# Fitting a nanobody to holo-[acyl-carrier-protein] synthase

A protein surface that mixes charged and nonpolar groups poses a problem: a binder gains by covering the nonpolar parts, but pays for every polar group it takes out of water without supplying a new partner. The site considered here, on holo-[acyl-carrier-protein] synthase from Clostridia, is such a surface. It is mostly helical, with acids, lysines and an asparagine set among isoleucines and a proline. The binder is a nanobody (VHH) of 115 residues. All structures and effects described here come from computation, not from experiment.

Target sequence: MRILNGIDIIRISRIKNIIEKFGDKFINRVFLPNEIKYCESRGNKAIHYAVRIAAKEAVAKALGTGISKDISWKDIEVVNNDTGKPEVILHNEAKNVLKRMGGYDVSLSLSHEGNNAVAQVIILIKS

Starting nanobody: QVQLQESGGGLVQAGGSLRLSCAVSGISVSLAVMYWYRQAPGKQRELVAIIEPDGSTKYADSAKGRFTISRDNTKNTVYLQMDNLKPEDTAVYYCNALRNRKPYWGQGTQVTVSS

Backbone model:
Amino acid sequence: MRILNGIDIIRISRIKNIIEKFGDKFINRVFLPNEIKYCESRGNKAIHYAVRIAAKEAVAKALGTGISKDISWKDIEVVNNDTGKPEVILHNEAKNVLKRMGGYDVSLSLSHEGNNAVAQVIILIKS
Amino acid sequence: QVQLQESGGGLVQAGGSLRLSCAVSGISVSLAVMYWYRQAPGKQRELVAIIEPDGSTKYADSAKGRFTISRDNTKNTVYLQMDNLKPEDTAVYYCNALRNRKPYWGQGTQVTVSS
């Protein structure tokens, strides 16, 4: 079995400024409905949007593709399970890439401190 | 208050067609991002189709060429025309409206495709 990983760190203030400038045009282009519901339910919304962008970037890095015309922001969805733990749902080409490489598990961790949001992804590849 | 009501599901033979409807009240479908999702038993929810306020559409790979999302602003209703249905299309289909950063979900309608 093989392990692939991805990590991304972004400034929360950068995301806050983008949301303030572009509003729903940015949010609707990047995030799926349940991601928006979660972020809008939180006190500091910018933190939660920022860690989700970091998560999408980290997943794209772990897949070896980056965000591109083939794998879009909306193909990578961050959800929270019943205990509040973040998990990843892959759609469309992101899901297909995972299947083709033999990936069967995607593990996500999110954190923030100060003006920084970070996401780490581990992908398990069957041997 | 916002309500979404799916209808048009049912049992159909492979190769057949169904048209799902999502009747919306409380918001205008022309001002929302409208989605169709589906979920088969034991599987994660899958995005199927999107229609944007400007009328542009996007489809999952599994739906391209077979499914068409559309809307009727006069009836405030969104449709999913499903052609050439396959057993793997069997799922509960959900309508979703995203307006002002708030998503609204319908209760879902069952589609069953027999071989």
């Amino acid at each position: 079995m093989r392990i692939l990983n991805g990590i991304d760190i972004i400034r929360i203030s950068r995301i806050k400024n983008i949301i303030e400038k572009f509003g729903d045009k940015f949010i609707n282009r990047v995030f799926l409905p349940n991601e928006i519901k979660y972020c809008e339910s939180r006190g500091n919304k910018a933190i939660h949007y920022a860690v989700r962008i970091a998560a999408k970037e980290a997943v794209a890095k772990a897949l070896g593709t980056g965000i591109s015309k083939d794998i879009s922001w909306k193909d990578i969805e961050v959800v929270n399970n019943d205990t509040g733990k973040p998990e990843v749902i892959l759609h469309n080409e992101a899901k297909n890439v995972l299947k083709r490489m033999g990936g069967y598990d995607v593990s996500l961790s999110l954190s923030h401190e100060g003006n920084n949001a970070v996401a780490q992804v581990i992908i398990l590849i069957k041997s | 208050q916002v309500q979404l009501q799916e209808s048009g599901g049912g049992l159909v033979q492979a190769g057949g067609s169904l048209r799902l409807s999502c009747a919306v009240s409380g918001i205008s479908v022309s001002l929302a991002v409208m989605y169709w999702y589906r979920q088969a038993p034991g599987k994660q929810r899958e995005l199927v189709a999107i229609i944007e306020p400007d009328g542009s559409t996007k489809y999952a790979d599994s739906a391209k060429g077979r499914f068409t999302i559309s809307r009727d602003n006069t009836k405030n209703t969104v449709y999913l025309q499903m052609d050439n249905l396959k057993p793997e299309d069997t799922a509960v289909y959900y309508c979703n409206a995203l307006r002002n950063r708030k998503p609204y979900w319908g209760q879902g309608t069952q589609v069953t495709v027999s071989s």

Residues are numbered sequentially along each chain, not by an antibody scheme. Target residues are always labelled as such, and all others belong to the nanobody.

In the starting model, much of the contact comes from CDR3, the third binding loop. R101 forms salt bridges with target D24 and E40, L98 lies against target I36, and P103 rests on target P33 and K37. Y35 in CDR1 also meets target P33. Each mutant is made from, and compared with, the best design so far, called the parent.

## 1. V33Y

V33Y is predicted to leave binding to the target essentially unchanged. In CDR1, V33 only grazes target N28, whereas the larger tyrosine settles against it. Closer contact brings no clear benefit in this setting, and the starting design remains the parent.

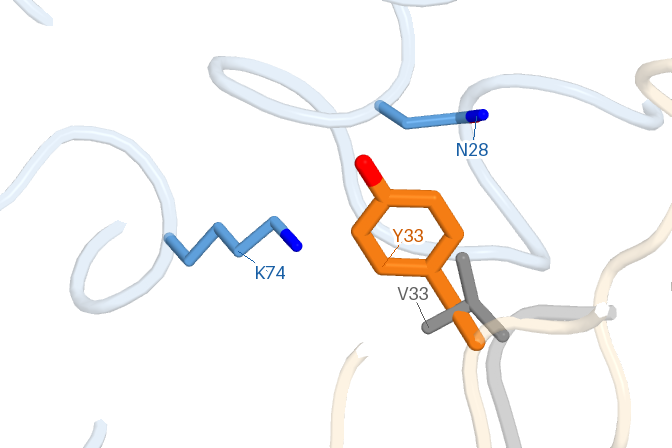
V33Y near target N28 and K74, with the old side chain in gray, the new one in orange and target residues in blue. Throughout, dashed lines are the polar contacts of just the one model drawn; the description keeps to bonds found in a majority of the models.

## 2. L31D/I50E

Our model suggests that L31D/I50E enhances recognition of the target. In CDR2, I50 hardly reaches target K74, while E50 offers the lysine an opposite charge and forms a salt bridge. Y35 gains a hydrogen bond to the same lysine, and framework D61 comes to lie against target N92. Position 31 in CDR1 has no lasting target contact as either residue.

The salt bridge is a plausible explanation, but the edits arrive together and neither can take the credit alone. Both are carried forward.

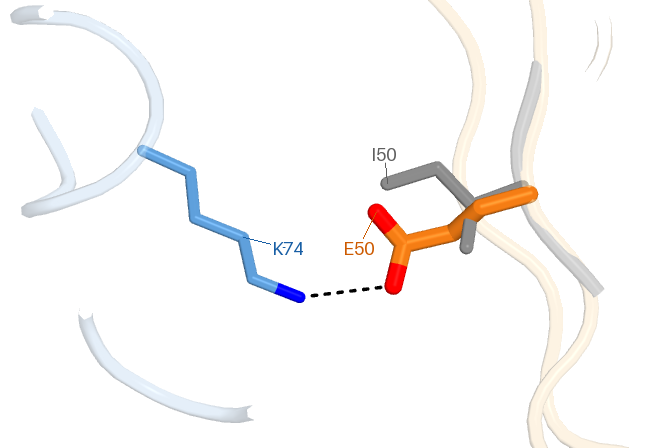
I50E beside target K74.

## 3. R101Y

Relative to the parent, R101Y makes the predicted interaction much weaker. Arginine at this CDR3 position does double duty, pairing its charge with target D24 and E40 while lying along target I27 and I36. With tyrosine, the model finds no reliable placement, so new contacts cannot be described. Losing the positive charge beside the acids is a likely cause. R101 stays.

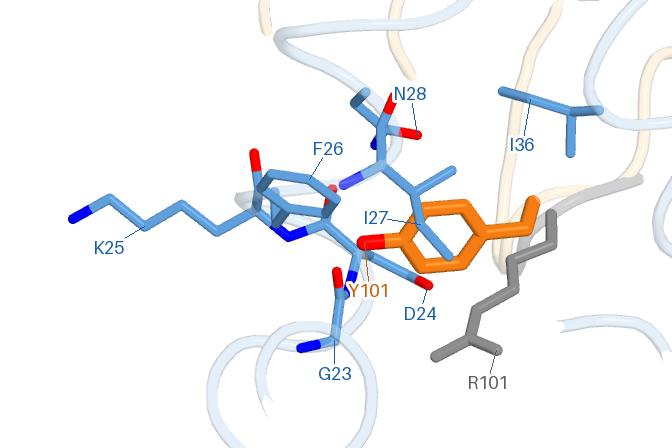
R101Y laid onto the parent's pose, among target G23, D24, K25, F26, I27, N28 and I36.

## 4. V33Y

When introduced into the L31D/I50E parent, V33Y greatly improves predicted binding. Valine contacts only target N28, but tyrosine spreads across target D24, K25 and N28, and the nanobody shifts on the surface. Y35 gives up target P33 and K74 to hydrogen-bond with target N28. In the framework, Y37 now meets target P33, and Q44 hydrogen-bonds with target H91. The salt bridge from E50 to target K74 is lost.

This same edit is neutral in mutant 1, so its value depends on the surrounding sequence. Perhaps one or both earlier edits make the shifted arrangement accessible. Y33 joins the parent.

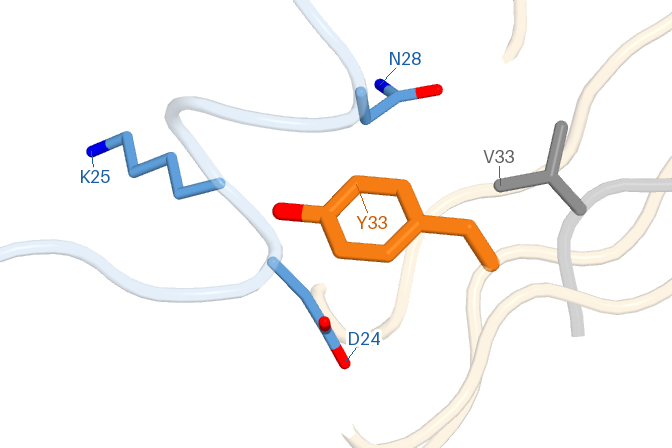
V33Y with target D24, K25 and N28.

## 5. R101F

R101F is predicted to weaken binding sharply. In the current parent, R101 contacts target I19, forms a salt bridge with target E40 and makes a backbone hydrogen bond to target D24. Phenylalanine keeps the backbone bond and lies against target I19, G23, I27 and E40, but it cannot form the salt bridge. Taken with R101Y, this suggests that aromatic contact is a poor substitute for charge here. The edit is dropped.

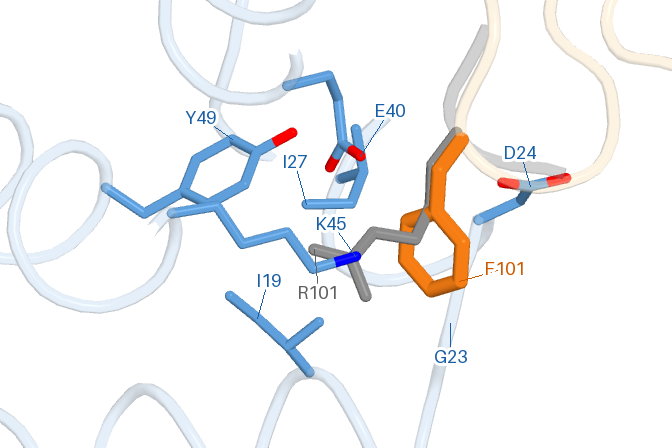
R101F among target I19, G23, D24, I27, E40, K45 and Y49.

## 6. Y33F

Our model suggests that Y33F severely hinders recognition of the target. Phenylalanine covers target D24, K25 and N28 just as tyrosine does, so the contacts do not explain the loss. The missing hydroxyl may matter in such polar surroundings, although no specific hydrogen bond is seen for it. The parent keeps Y33.

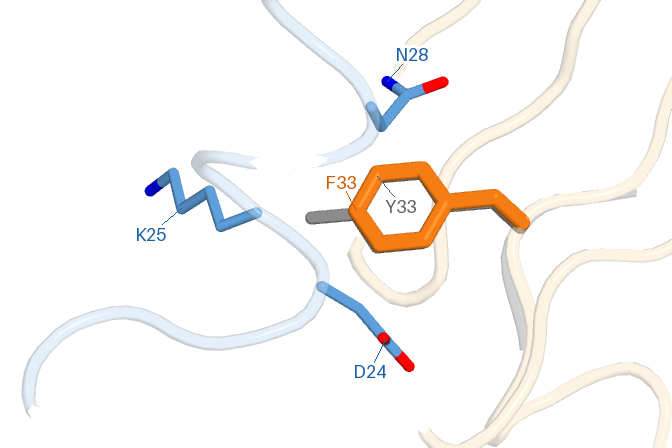
Y33F with target D24, K25 and N28.

## 7. N96M

Compared with the parent, N96M gives a far weaker modelled interaction. N96 in CDR3 only brushes target P33, and methionine makes fuller contact with it. However, P103 loses target P33 and I36, and Q44 loses its hydrogen bond to target H91. The long side chain may win its place by displacing a neighbour, which is why a new contact has to be read alongside the rest of the interface. N96 is retained.

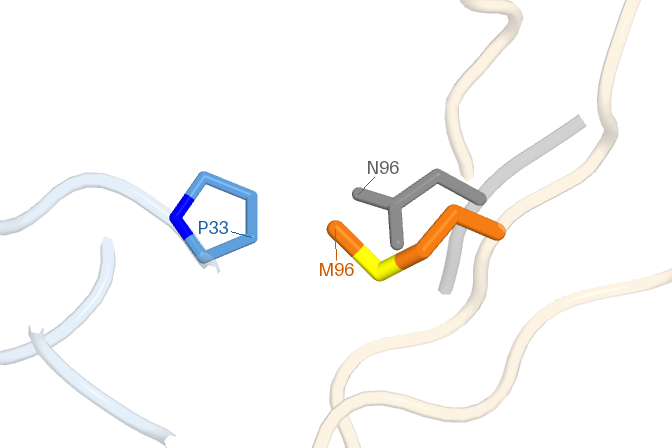
N96M beside target P33.

## 8. N100D/P103A

Introduced together, the CDR3 edits N100D/P103A greatly impair predicted binding. N100 makes a backbone hydrogen bond to target D24, whereas D100 puts a negative charge near that acid. P103 spans target P33, I36 and K37, of which the smaller alanine reaches only the proline.

Elsewhere, E50 regains its salt bridge with target K74 and N96 meets target P33, but D61 approaches the like-charged target E93 and Q44 loses its bond to target H91. This mutant alone cannot apportion the damage. Neither edit is kept.

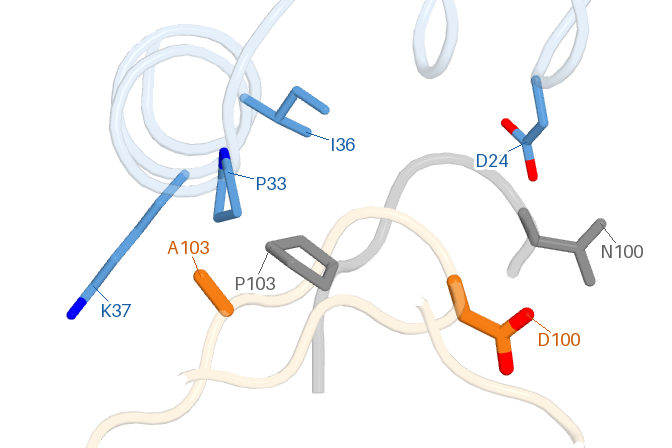
N100D/P103A with target D24, P33, I36 and K37.

## 9. N100D

N100D on its own is expected to weaken binding greatly. Again the backbone hydrogen bond gives way to like charges facing each other at target D24, and the changes at Q44, E50, D61 and N96 recur. L98 also loses target D24, and P103 loses target I36. Repulsion probably contributes by unsettling the loop. Because N100D is enough for a large loss, mutant 8 tells us little about P103A. The parent stands.

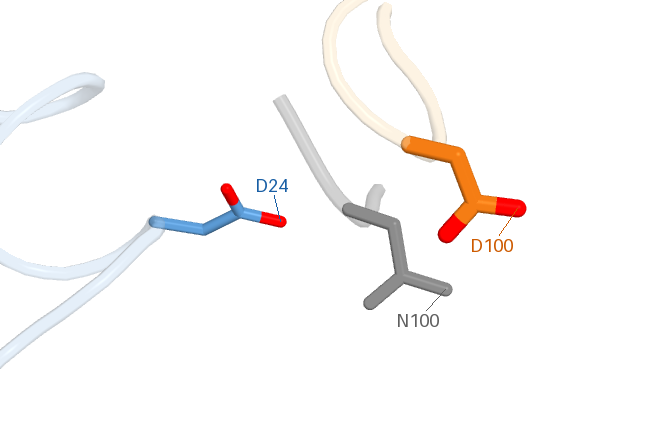
N100D beside target D24.

## 10. N100S

Our model suggests that N100S strongly hinders recognition of the target. Serine is uncharged and preserves the backbone hydrogen bond to target D24, yet Y33 loses target K25 and Q44 loses its bond to target H91. Repulsion therefore cannot be the whole story at position 100. Asparagine may help shape the loop, and it stays.

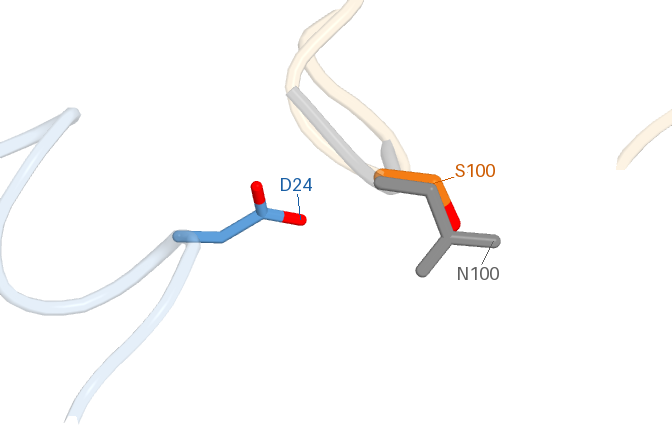
N100S beside target D24.

## 11. N100F

Relative to the parent, N100F makes the computed interaction weaker, though by less than aspartate or serine does. The backbone hydrogen bond to target D24 survives, and the contacts offer no explanation. Acidic, small and aromatic replacements all fall short, consistent with a conformational role for asparagine, which tolerates backbone geometries that many residues disfavor. N100 is kept.

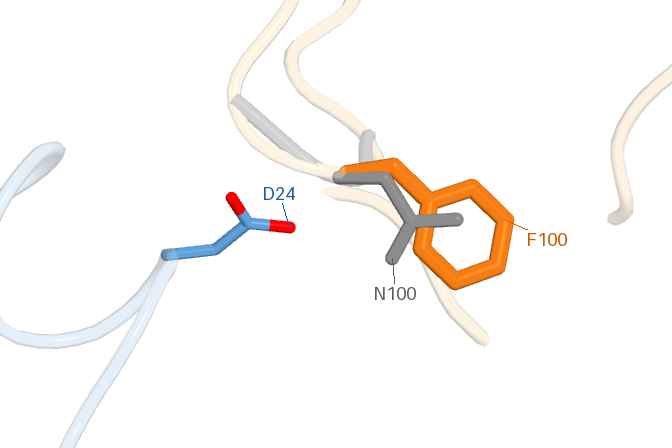
N100F beside target D24.

## 12. Y35W

When introduced into this binder, Y35W badly impairs predicted binding. Tryptophan at this CDR1 position still hydrogen-bonds with target N28 and adds close contact with target N28 and P33. E50 recovers its salt bridge with target K74, but P103 loses target P33 and Q44 loses its bond to target H91. As with N96M, added bulk near the target's proline may crowd out existing contacts. Y35 remains.

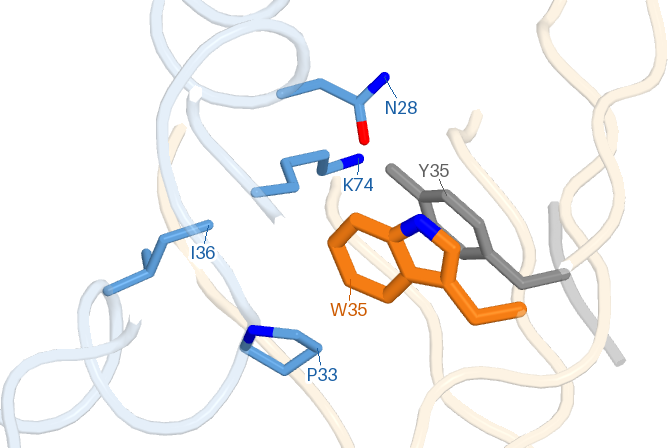
Y35W with target N28, P33, I36 and K74.

## 13. P103V

P103V is predicted to strengthen binding to the target. Valine keeps the contacts with target P33 and I36 and lets go of target K37. Its branched hydrocarbon may fit this nonpolar patch better, or removing the proline ring may relax CDR3. The bond from Q44 to target H91 disappears here too, so its loss is unlikely by itself to explain the earlier setbacks. V103 is carried forward.

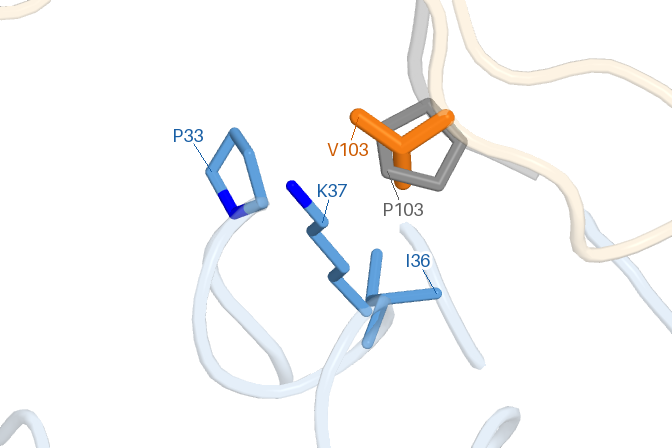
P103V with target P33, I36 and K37.

## 14. Y35L/L98Q

Our model suggests that Y35L/L98Q greatly hinders recognition of the target. Leucine at 35 cannot replace the tyrosine's hydrogen bond to target N28 and finds no stable contact. In CDR3, Q98 does hydrogen-bond with target N28, but gives up the leucine's snug fit against target D24, N28 and I36.

Y33 also loses target K25, E50 loses a hydrogen bond to target N28, and R101 loses target I27. The new polar contact apparently cannot repay all this, though the share of each edit is unknown. Both are discarded.

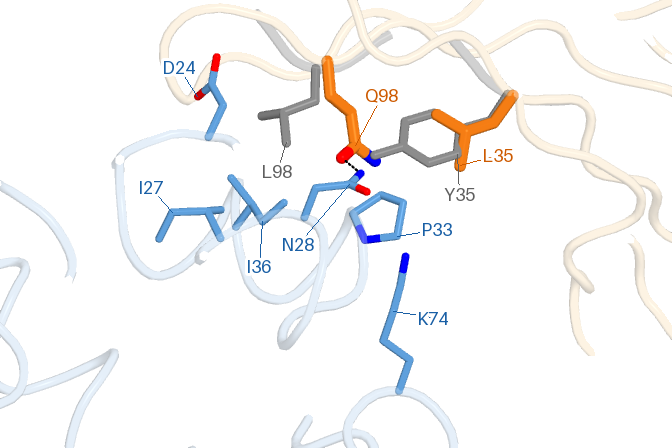
Y35L/L98Q among target D24, I27, N28, P33, I36 and K74.

## 15. E50I/R99H

Against the parent, E50I/R99H makes the predicted interaction weaker. In this parent E50 hydrogen-bonds with target N28, which isoleucine merely skims. Position 99 in CDR3 has only marginal contact with target D24, whether arginine or histidine. Q44 regains its bond to target H91. The contacts point toward position 50, but this pair does not establish that, and neither edit is adopted.

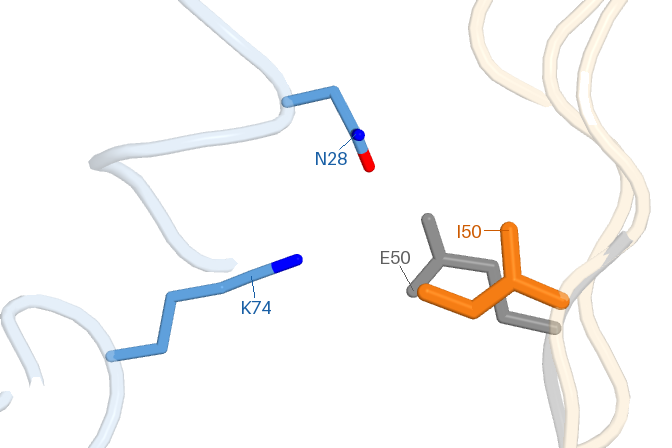
E50I with target N28 and K74.

## 16. E50I

Introduced alone, E50I impairs predicted binding. The hydrogen bond to target N28 is again lost, and the return of the bond from Q44 to target H91 does not compensate. R99H is thus not needed for a loss. Since this edit restores the starting residue while leaving D31 in place, it also shows that E50 contributes in the present parent, probably as a polar partner for the target's asparagine. E50 stays.

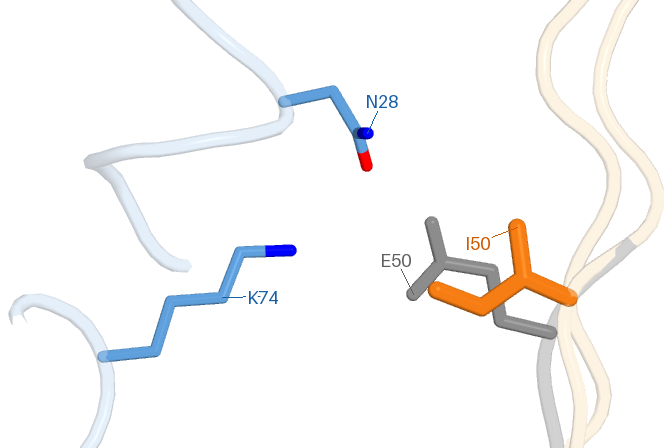
The single edit E50I with target N28 and K74.

## 17. Y33D

Y33D is computed to weaken binding greatly. Aspartate hydrogen-bonds with target N28 but loses the ring's broad contact with target D24, K25 and N28. The nanobody shifts, and earlier contacts return: Y35 with target P33, E50 with target K74 and D61 with target N92. Meanwhile, Y35 and E50 lose their bonds to target N28, and L98 loses target D24. Read with Y33F, this suggests that neither polarity nor a ring is sufficient alone. Y33 is retained.

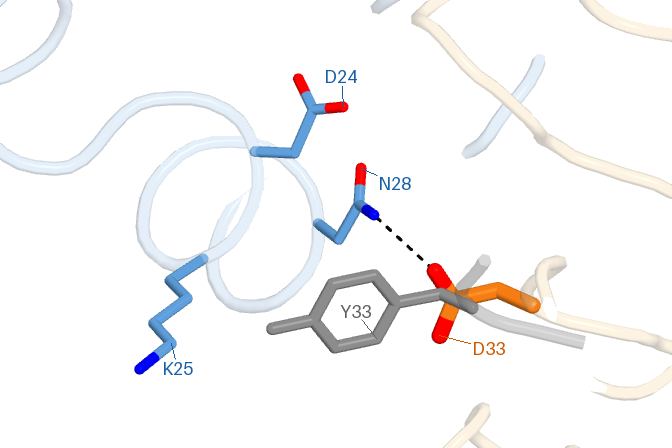
Y33D with target D24, K25 and N28.

## 18. N96T

Our model suggests that N96T has little effect on recognition of the target. Threonine sits more closely against target P33 than asparagine does, and Y35 gains contact with that proline while framework W105 loses it. E50 forms its salt bridge with target K74, and D61 makes a backbone hydrogen bond to target N92. The changes seem to balance, with compact threonine tolerated where the longer methionine is not. The parent is unchanged.

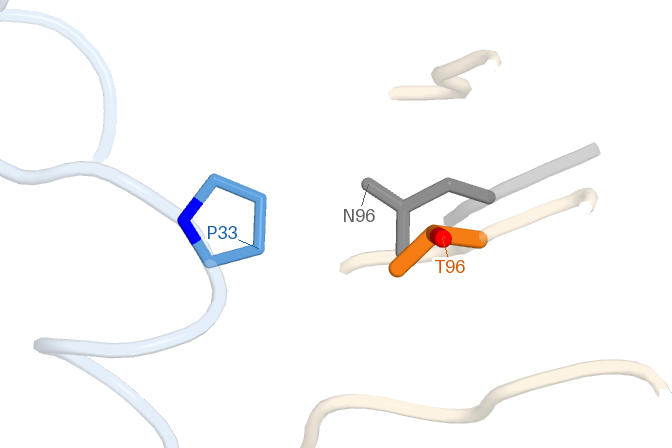
N96T beside target P33.

## The resulting design

The best design is mutant 13, which carries L31D/V33Y/I50E/P103V. It is predicted to bind far better than the starting nanobody, and its interface is modelled with confidence.

Final sequence: QVQLQESGGGLVQAGGSLRLSCAVSGISVSDAYMYWYRQAPGKQRELVAEIEPDGSTKYADSAKGRFTISRDNTKNTVYLQMDNLKPEDTAVYYCNALRNRKVYWGQGTQVTVSS

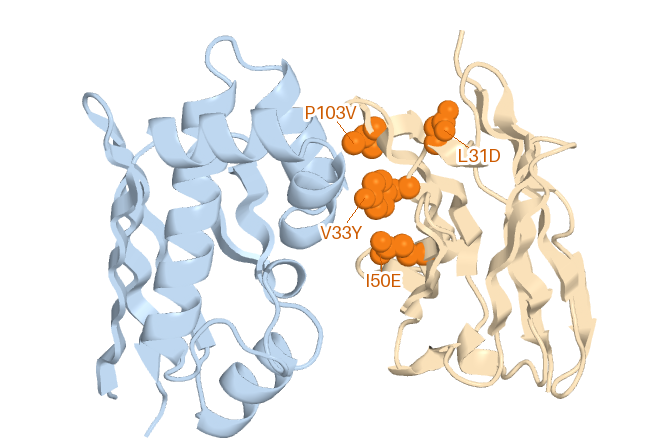
The whole final complex, with the target in pale blue, the nanobody in pale orange and side chains that differ from the start as orange spheres.

## What this target wants from a binder

Around target D24, K25 and N28, the predictions favor broad contact combined with polar partners. That means tyrosine at 33 to cover the patch, Y35 and E50 to hydrogen-bond with target N28, and L98 reaching across to target I36, although that leucine is never varied alone. They also favor asparagine at 100 and arginine at 101. Both make backbone hydrogen bonds to target D24, and the arginine adds contact with target I27 and a salt bridge with target E40.

At target P33 and I36, the predictions favor a compact nonpolar valine at 103, with framework Y37 and W105 also against the proline and a small residue, asparagine or threonine, at 96. D31 has no demonstrated role of its own.

The changes to avoid, according to these models, are aromatic replacements for R101, loss of the ring or hydroxyl of Y33, isoleucine at 50, and extra bulk at 35 or 96. Every tested replacement of N100 is also disfavored, including an acid beside target D24. Added contacts do not reliably improve predicted binding, and an edit that is neutral in one parent can be worth trying again in another.